# Fitting an antibody Fv to a charged surface of BRR2

The site on the pre-mRNA-splicing helicase BRR2, from the Fusarium incarnatum-equiseti species complex, mixed acidic and basic side chains with hydrophobic patches and exposed loop backbone. A binder had to cover the patches while replacing the water around the polar groups.

Target sequence: MEDITYRPRTAATRAIFDSIITIVANNLGDVPHEVVCSTADAVLEYLKDDNIKGLDKKREVDDILGVTLRPKQWNGLVALGKKITDYGAQDDDENNSTA

Starting Fv: VH: DVQLKQSGSSLVQPSQSLSVTCTVSGFTHTKYEVHWVRQSPGKGLEWLGVIDFNGNTDYNAAFISRLSITKDNSKSQVFFKMNSLQARDTAIYYCARNGGPPSRVYGMLYWGQGTSVTVSS VL: DIQVTQTPSSLSASLGGKVTITCKTSQDVSDWLAWYQHKPGKGPRLLIHYDGELAPGIPSRFSGSGSGRDYSFSISNLEPEDIATYYCLQDDDGATFGGGTKLEIK

In silico complex, binder last:
Amino acid sequence: MEDITYRPRTAATRAIFDSIITIVANNLGDVPHEVVCSTADAVLEYLKDDNIKGLDKKREVDDILGVTLRPKQWNGLVALGKKITDYGAQDDDENNSTA
Amino acid sequence: DVQLKQSGSSLVQPSQSLSVTCTVSGFTHTKYEVHWVRQSPGKGLEWLGVIDFNGNTDYNAAFISRLSITKDNSKSQVFFKMNSLQARDTAIYYCARNGGPPSRVYGMLYWGQGTSVTVSS
Amino acid sequence: DIQVTQTPSSLSASLGGKVTITCKTSQDVSDWLAWYQHKPGKGPRLLIHYDGELAPGIPSRFSGSGSGRDYSFSISNLEPEDIATYYCLQDDDGATFGGGTKLEIK
């Protein structure tokens, strides 16, 4: 099964991604878990993309989820995307430093 | 296209309740939020509250003890009720909603015609 | 409770000129700062919403900028139709209108 699903490498990045999955599941409703996971992966890709402005990110995420996220929900997702990016960079630095 | 029509009483006695119904029409998807705003002669615009598609509400703290926003999605109607009105509550009351896809608008894009409310002294 | 301080409360300017209105919030509102126009006898009109985006049909002579707690709104090349009261609105936590700015054109 080919997919480009985000694969967290630490307990911390796993926990952050699980939080994104939970938010996505709560907004998608009753869909298969695989759809929730692939949707969360797509949401994360938009959150990580520094070339997309915040408004355009929100439009894409709202369209993917089929809702209009309230500002507090959106700000929470943005914060989770930031955290997962920061923890990923830290993990890479630590691995490289031991090589 | 998108229209918000308001109905409800415009003349209210002190200590009575105001009820306004906002009916939303002319749209291709149903997941939207509805805000309530009033304009008073001395205070300009005041935000009162919002109800999202799922029925979750958020209220201005100054009004939360006497304000109730509810809805019926099957009729595309939102119900505004404010209790214990006094002369200072004389205002024009509006419902408003955000813009949906495509090119979503995250502000109050569509407005009702307003309900002018006078609280007699 | 997020407080919004809008300045100035009134403004007078010439046709073709430019005006700037500012709003300061009591805490960071994460670019959730919108601008509305209100004319007597009419409902409010959205000009600018989240992240400084122009609402549909609003000409580019209207602009919004800022971040954090400090936001600005400008109208360039002023026209007679711009006579109105302008309000900012924070929409990050609940919502709060600024006190308004009455614009007159001489």

All structures and binding effects were computed with a model rather than measured. H: and L: mark the binder's heavy and light chains, and target residues have no prefix. Numbering is sequential along each chain.

## Trial 1

H:R104D, L:H49Q, L:D51N and L:D92W were applied to the starting design. H:Arg104 had paired with Asp63 and hydrogen-bonded to Arg59, Val67 and Thr68, while L:Asp51 bonded to the Leu55 backbone and L:Asp92 to Asn75.

In this variant, predicted binding was about as strong as before, so the start remained the current lead. H:Asp104 paired with Arg59 and L:Trp92 rested against Asn75, possibly offsetting the lost bonds.

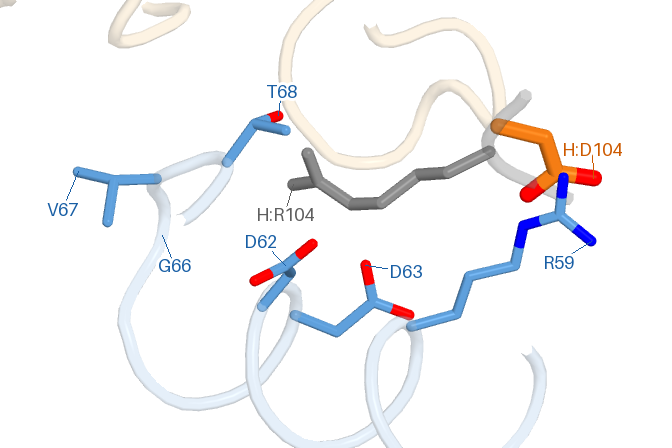
H:R104D near Arg59 and Asp63, with the old side chain gray, the new one orange and target residues blue. Here and below, any dashes link polar atoms that lie close in one sampled model; the text counts only contacts that most of the models share.

## Trial 2

H:V50F and H:S103T changed residues grazing Arg70 and Arg59, respectively. L:Y50N removed a ring that touched Leu55 and Lys58 and hydrogen-bonded to Trp74.

So edited, the binder was expected to bind about as strongly, and the lead stood. H:Phe50 lay against Arg70, perhaps compensating for L:Asn50 scarcely reaching Leu55.

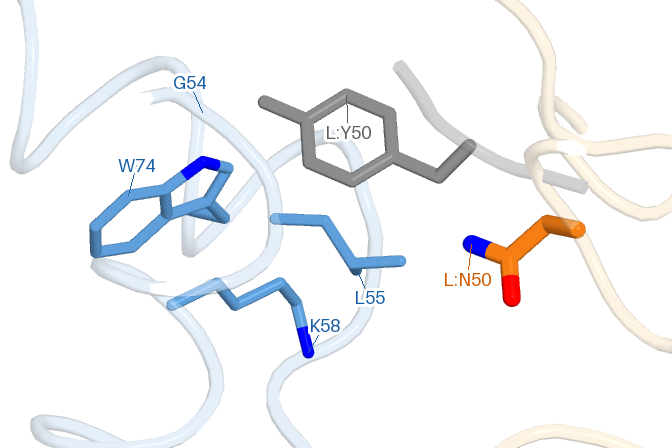
L:Y50N beside Leu55, Lys58 and Trp74.

## Trial 3

H:P101V, L:W32G and L:Y50Q came together. H:Pro101 had brushed Asp63, while L:Trp32 covered Lys58 and Pro71 and bonded to Asn75.

The modelled interface bound worse. H:Val101 met Asp62, Gly66 and Val67, but L:Gly32 held no contact, suggesting that losing the broad indole was costly.

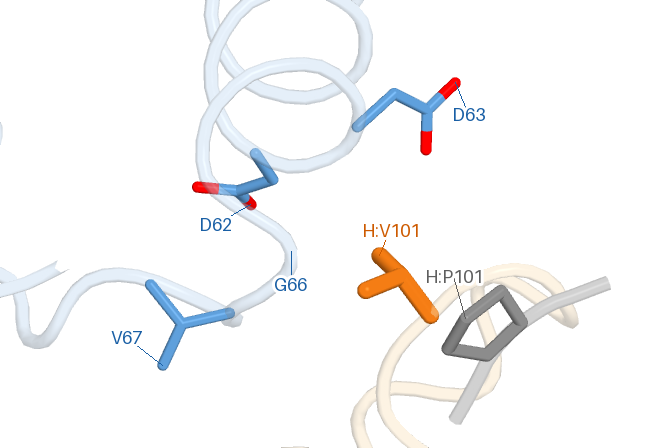
H:P101V near Asp62 and Val67, with the old binder overlaid on the new pose.

## Trial 4

H:E33D shortened a salt-bridge partner of Arg70, alongside H:S103Y and two substitutions at residues touching Leu55, L:Y50H and L:D51E.

Predicted binding was far weaker than in the current lead. The binder could not be placed reliably, so no contacts explained the drop.

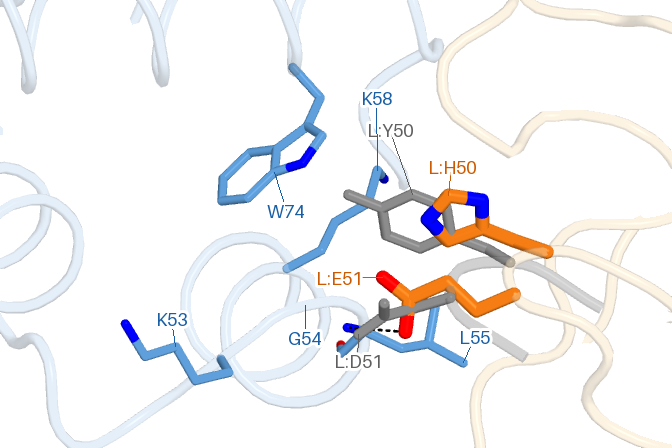
L:D51E and L:Y50H with Leu55, Lys58 and Trp74.

## Trial 5

H:S103K and H:R104K were combined with L:E53D. H:Arg104 had paired with Asp63, and L:Glu53 had touched Leu55 and paired with Arg59.

The edited binder was expected to bind less strongly. H:Lys104 kept hydrogen bonds to Arg59 and Val67, but both salt bridges disappeared, plausibly because lysine and aspartate had less reach.

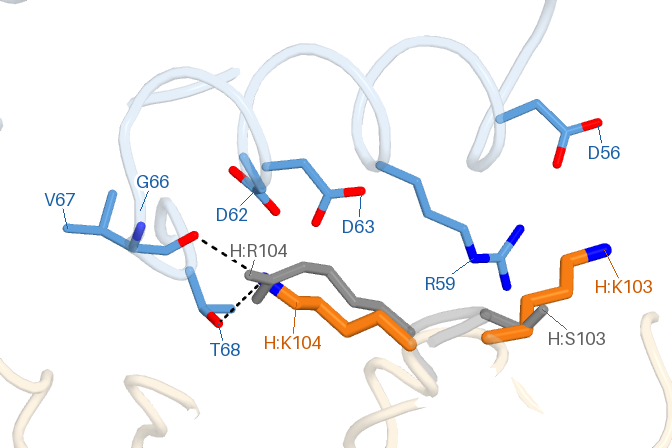
H:R104K and H:S103K near Arg59, Asp63 and Val67.

## Trial 6

The substitutions were H:K31R, H:E33D, H:D52E and H:Y106V. H:Lys31 had bonded to the Gly66 backbone, H:Glu33 had paired with Arg70, and H:Asp52 had lacked a steady partner. H:Tyr106 had spanned Leu55, Lys58, Arg59, Asp62 and Thr68.

The modelled interface bound better, making this the current lead. H:Glu52 and the unchanged H:Asp58 now paired with Arg70, H:Arg31 added backbone bonds to Asn27 and Leu65, and H:Val106 touched Thr68 and Pro71. The reorganized polar contacts may have outweighed the lost ring.

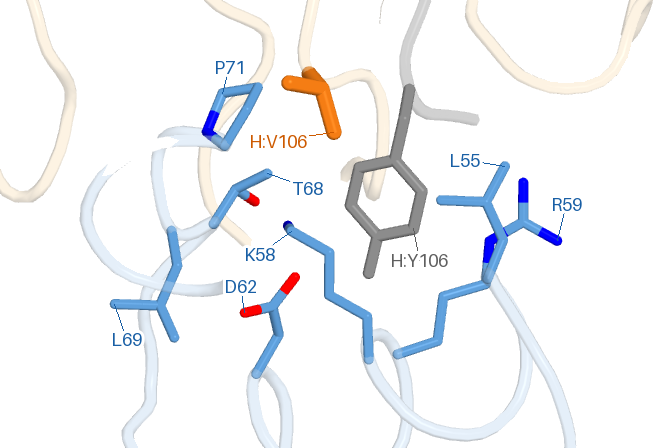
H:Y106V among Lys58, Asp62, Thr68 and Pro71.

## Trial 7

H:F53L replaced a ring lying against Asn27 and Val67. L:G52S and L:A95P changed residues without stable target contacts.

This binder was expected to bind more strongly and became the current lead. H:Leu53 kept only Val67, L:Pro95 grazed Arg70, and H:Glu52 gained a hydrogen bond to Gln73. Proline may have stiffened its loop, but no substitution could be credited alone.

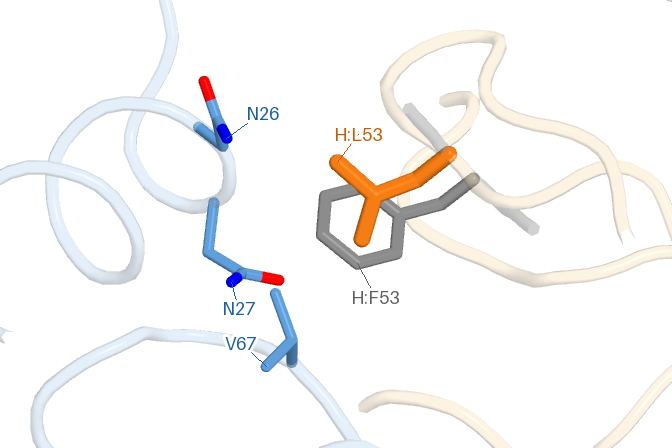
H:F53L beside Asn27 and Val67.

## Trial 8

H:R31N, H:L53I, H:D58G and L:D93T followed. H:Arg31 had bonded to the backbone of Asn27, Leu65 and Gly66. H:Asp58 had paired with Arg70 and Lys72, and L:Asp93 with Lys72.

Predicted binding was far weaker. H:Ile53 still touched Val67, but H:Asn31 kept only the Gly66 bond, and both acids' salt bridges vanished. Lost charge pairing probably contributed.

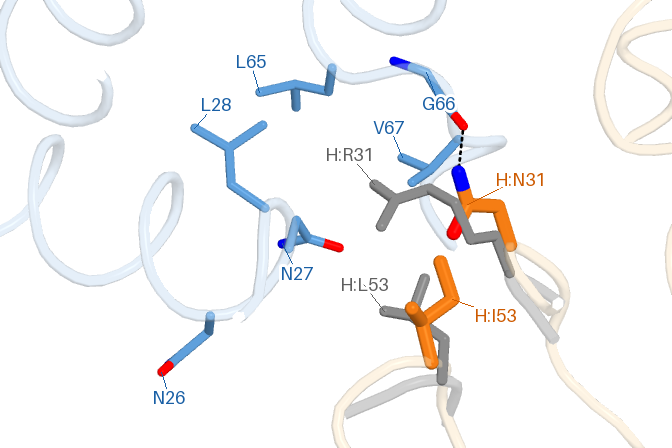
H:R31N and H:L53I near Asn27, Gly66 and Val67.

## Trial 9

H:L53R, H:D58E and H:N98R changed, respectively, a Val67 contact, a partner of Arg70 and Lys72, and a hydrogen bond to the Thr68 backbone.

The modelled interface bound far worse. H:Glu58 preserved both salt bridges and H:Arg53 added hydrogen bonds, but H:Arg98 sat close to Arg70, suggesting charge repulsion.

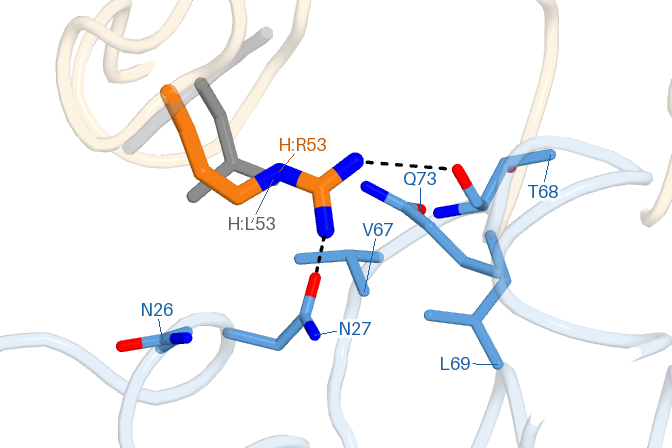
H:L53R among Asn27, Val67 and Thr68.

## Trial 10

H:H29L, H:L53H, H:S103E and H:R104G were combined. H:His29 had made no stable contact, H:Leu53 had touched Val67, and H:Ser103 had bonded to Thr68. H:Arg104 had paired with Asp63 while lying near Arg59.

In this variant, predicted binding was stronger, and it became the current lead. H:His53 hydrogen-bonded to Asn27, the H:Gly104 backbone to Arg59 and the H:Gly99 backbone to Thr68. H:Leu29 and H:Glu103 held no contact. The new bonds and relief of repulsion at Arg59 may both have helped.

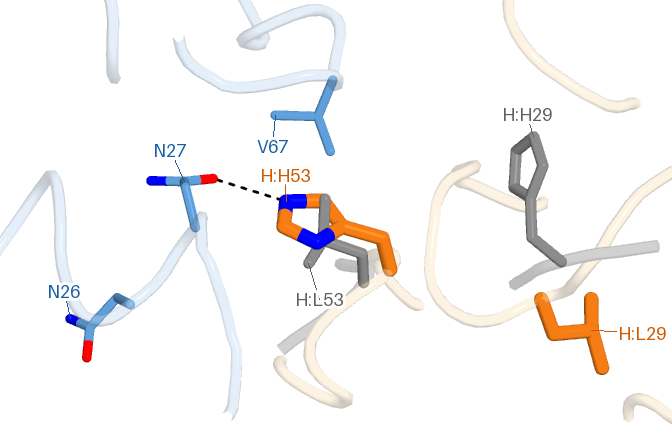
H:L53H and H:H29L with Asn26, Asn27 and Val67.

## Trial 11

H:H53G, H:N98F, H:G99T and L:P95L came next. H:His53 had engaged Asn27 and Val67, H:Gly99 had bonded to Thr68, and the other two had only skimmed the target.

The edited binder was expected to bind less strongly. H:Phe98 reached Thr68 and Arg70, but H:Glu52 and H:Asp58 stopped packing against Arg70, and H:Gly53 lost contact. Either loss could have mattered.

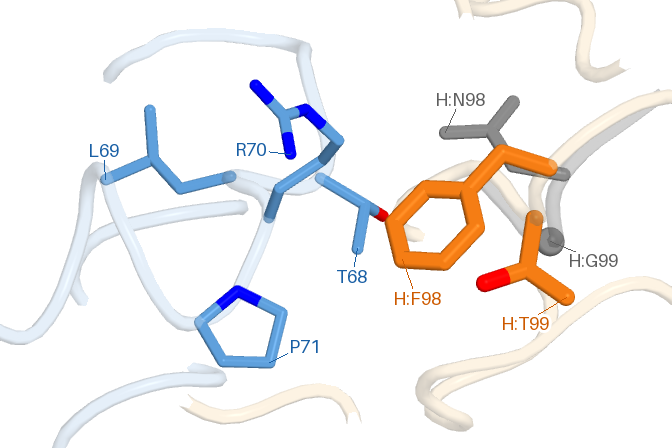
H:N98F and H:G99T near Thr68 and Arg70.

## Trial 12

H:H53F, H:G99Y and L:D92S altered hydrogen-bond partners of Asn27, Thr68 and Asn75, respectively, and were joined by L:P95L.

The modelled interface bound worse. H:Phe53 preserved the packing and H:Tyr99 the backbone bond, but the bonds to Asn27 and Asn75 were gone, a possible cause.

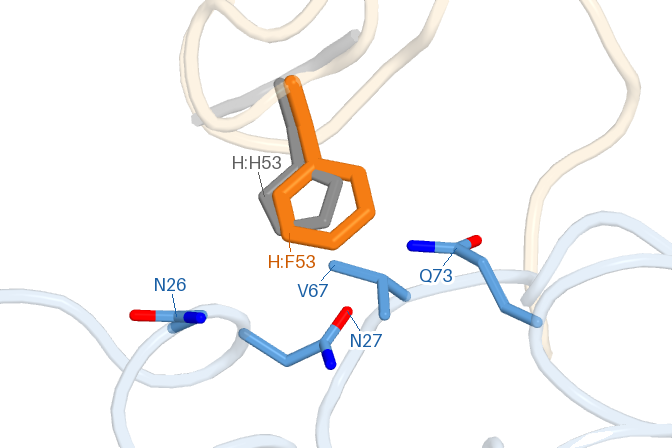
H:H53F beside Asn27 and Val67.

## Trial 13

H:N54Y, H:G99R and L:D92E changed residues bonded to the Asn26 backbone, Thr68 and Asn75, respectively.

Predicted binding was weaker than in the current lead. The latter two bonds survived, while H:Tyr54 traded its backbone bond for packing and a bond to Gln73. H:Val106 left Lys58, hinting that replacing H:Gly99 had shifted the loop.

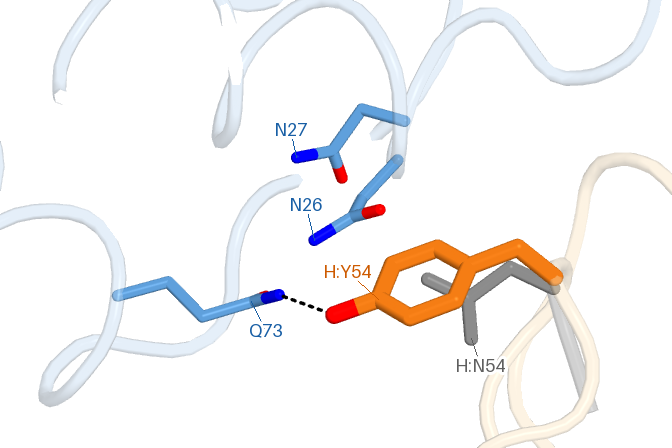
H:N54Y near Asn26, Asn27 and Gln73.

## Trial 14

H:D58Y and L:E53T removed acids paired with the target's basic residues. H:P101L replaced a ring against Asp62, Gly66 and Val67, and H:V106L enlarged a residue touching Lys58 and Pro71.

This binder was expected to bind less strongly. H:Leu101 maintained the packing, but the other three made only glancing contacts. The missing salt bridges were a likely cost.

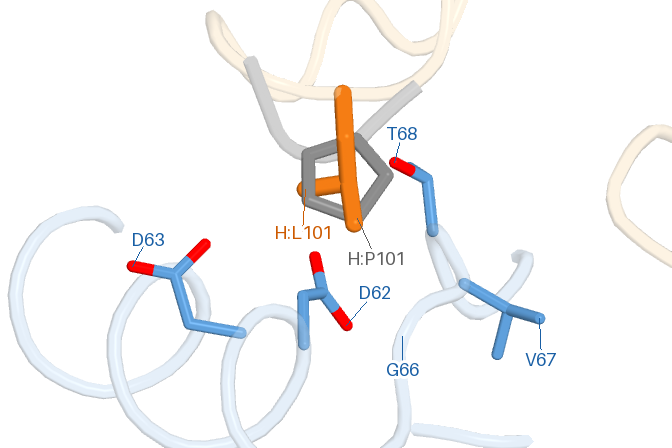
H:P101L beside Asp62, Gly66 and Val67.

## Trial 15

H:P101A replaced the same proline, L:E53L removed a charged partner of Arg59, and L:P95V changed a residue brushing Arg70.

The modelled interface bound worse. All three new residues only skimmed the target, and H:Gly99 and H:Gly104 lost their backbone bonds, suggesting that H:Pro101 had helped shape the loop.

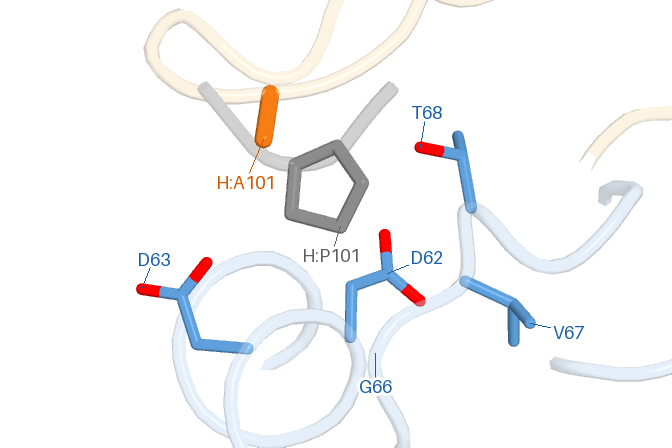
H:P101A near Asp62, Val67 and Thr68.

## Trial 16

H:E52D, H:H53F, H:P101G and L:W32F were combined. H:Glu52 had paired with Arg70, H:His53 had bonded to Asn27, and L:Trp32 had bonded to Asn75 while covering Leu55, Lys58, Pro71 and Trp74.

Predicted binding was far weaker. H:Asp52 bonded to Gln73 instead of Arg70, neither phenylalanine ring could donate a hydrogen bond, and H:Gly101 lacked the proline's packing. These losses probably accumulated.

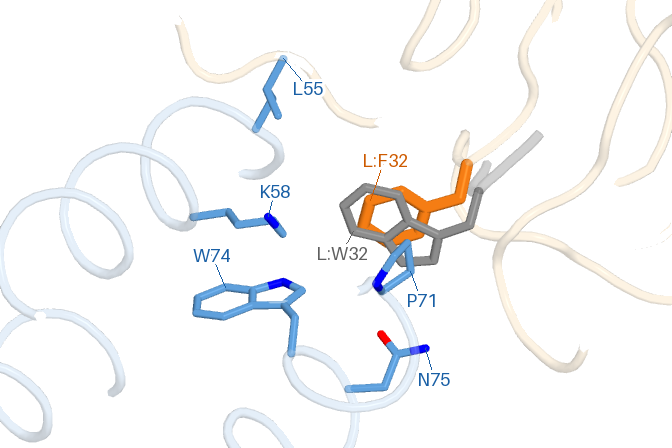
L:W32F among Leu55, Pro71, Trp74 and Asn75.

## Trial 17

H:P101N, H:V105Y, L:D91I and L:D92F changed residues that had, respectively, covered Asp62, Gly66 and Val67, grazed Thr68, touched Pro71 and bonded to Asn75.

The edited binder was expected to bind less strongly. H:Asn101 exchanged packing for a bond to Asp63, and L:Phe92 merely rested against Asn75. H:Gly99 lost its Thr68 bond, again suggesting a disturbed loop.

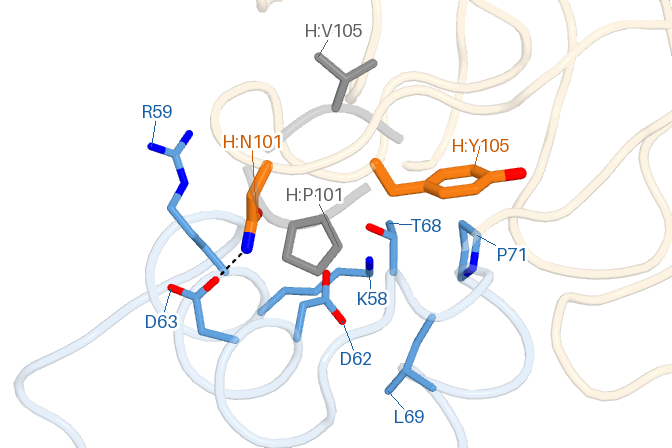
H:P101N and H:V105Y near Asp62, Asp63 and Thr68.

## The resulting design

The trial 10 design was best overall, carrying the substitutions of trials 6, 7 and 10, with histidine superseding leucine at H:53. It was predicted to bind far better than the start, with a confidently modelled interface.

Final Fv: VH: DVQLKQSGSSLVQPSQSLSVTCTVSGFTLTRYDVHWVRQSPGKGLEWLGVIEHNGNTDYNAAFISRLSITKDNSKSQVFFKMNSLQARDTAIYYCARNGGPPEGVVGMLYWGQGTSVTVSS VL: DIQVTQTPSSLSASLGGKVTITCKTSQDVSDWLAWYQHKPGKGPRLLIHYDSELAPGIPSRFSGSGSGRDYSFSISNLEPEDIATYYCLQDDDGPTFGGGTKLEIK

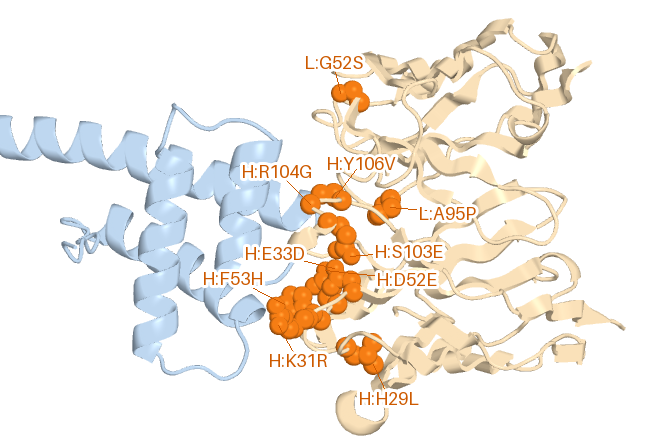
The final complex, with the target pale blue, the binder pale orange and side chains differing from the start as orange spheres.

## What this target wants

The predictions favored acids facing the target's bases: H:Glu52 and H:Asp58 at Arg70, H:Asp58 and L:Asp93 at Lys72, and L:Glu53 at Arg59. They also favored rings that both pack and hydrogen-bond, with H:His53 at Asn27 and Val67, and L:Trp32 across the patch around Pro71 and Asn75.

In the third heavy-chain loop, compact residues were favored: H:Gly99 and H:Gly104 for backbone bonds, and H:Pro101 and H:Val106 for packing.

Because substitutions always came in groups, each preference remained an inference. The predictions argued against placing positive charge beside Arg70, shortening or removing the paired acids, and replacing H:Gly99, H:Pro101 or L:Trp32.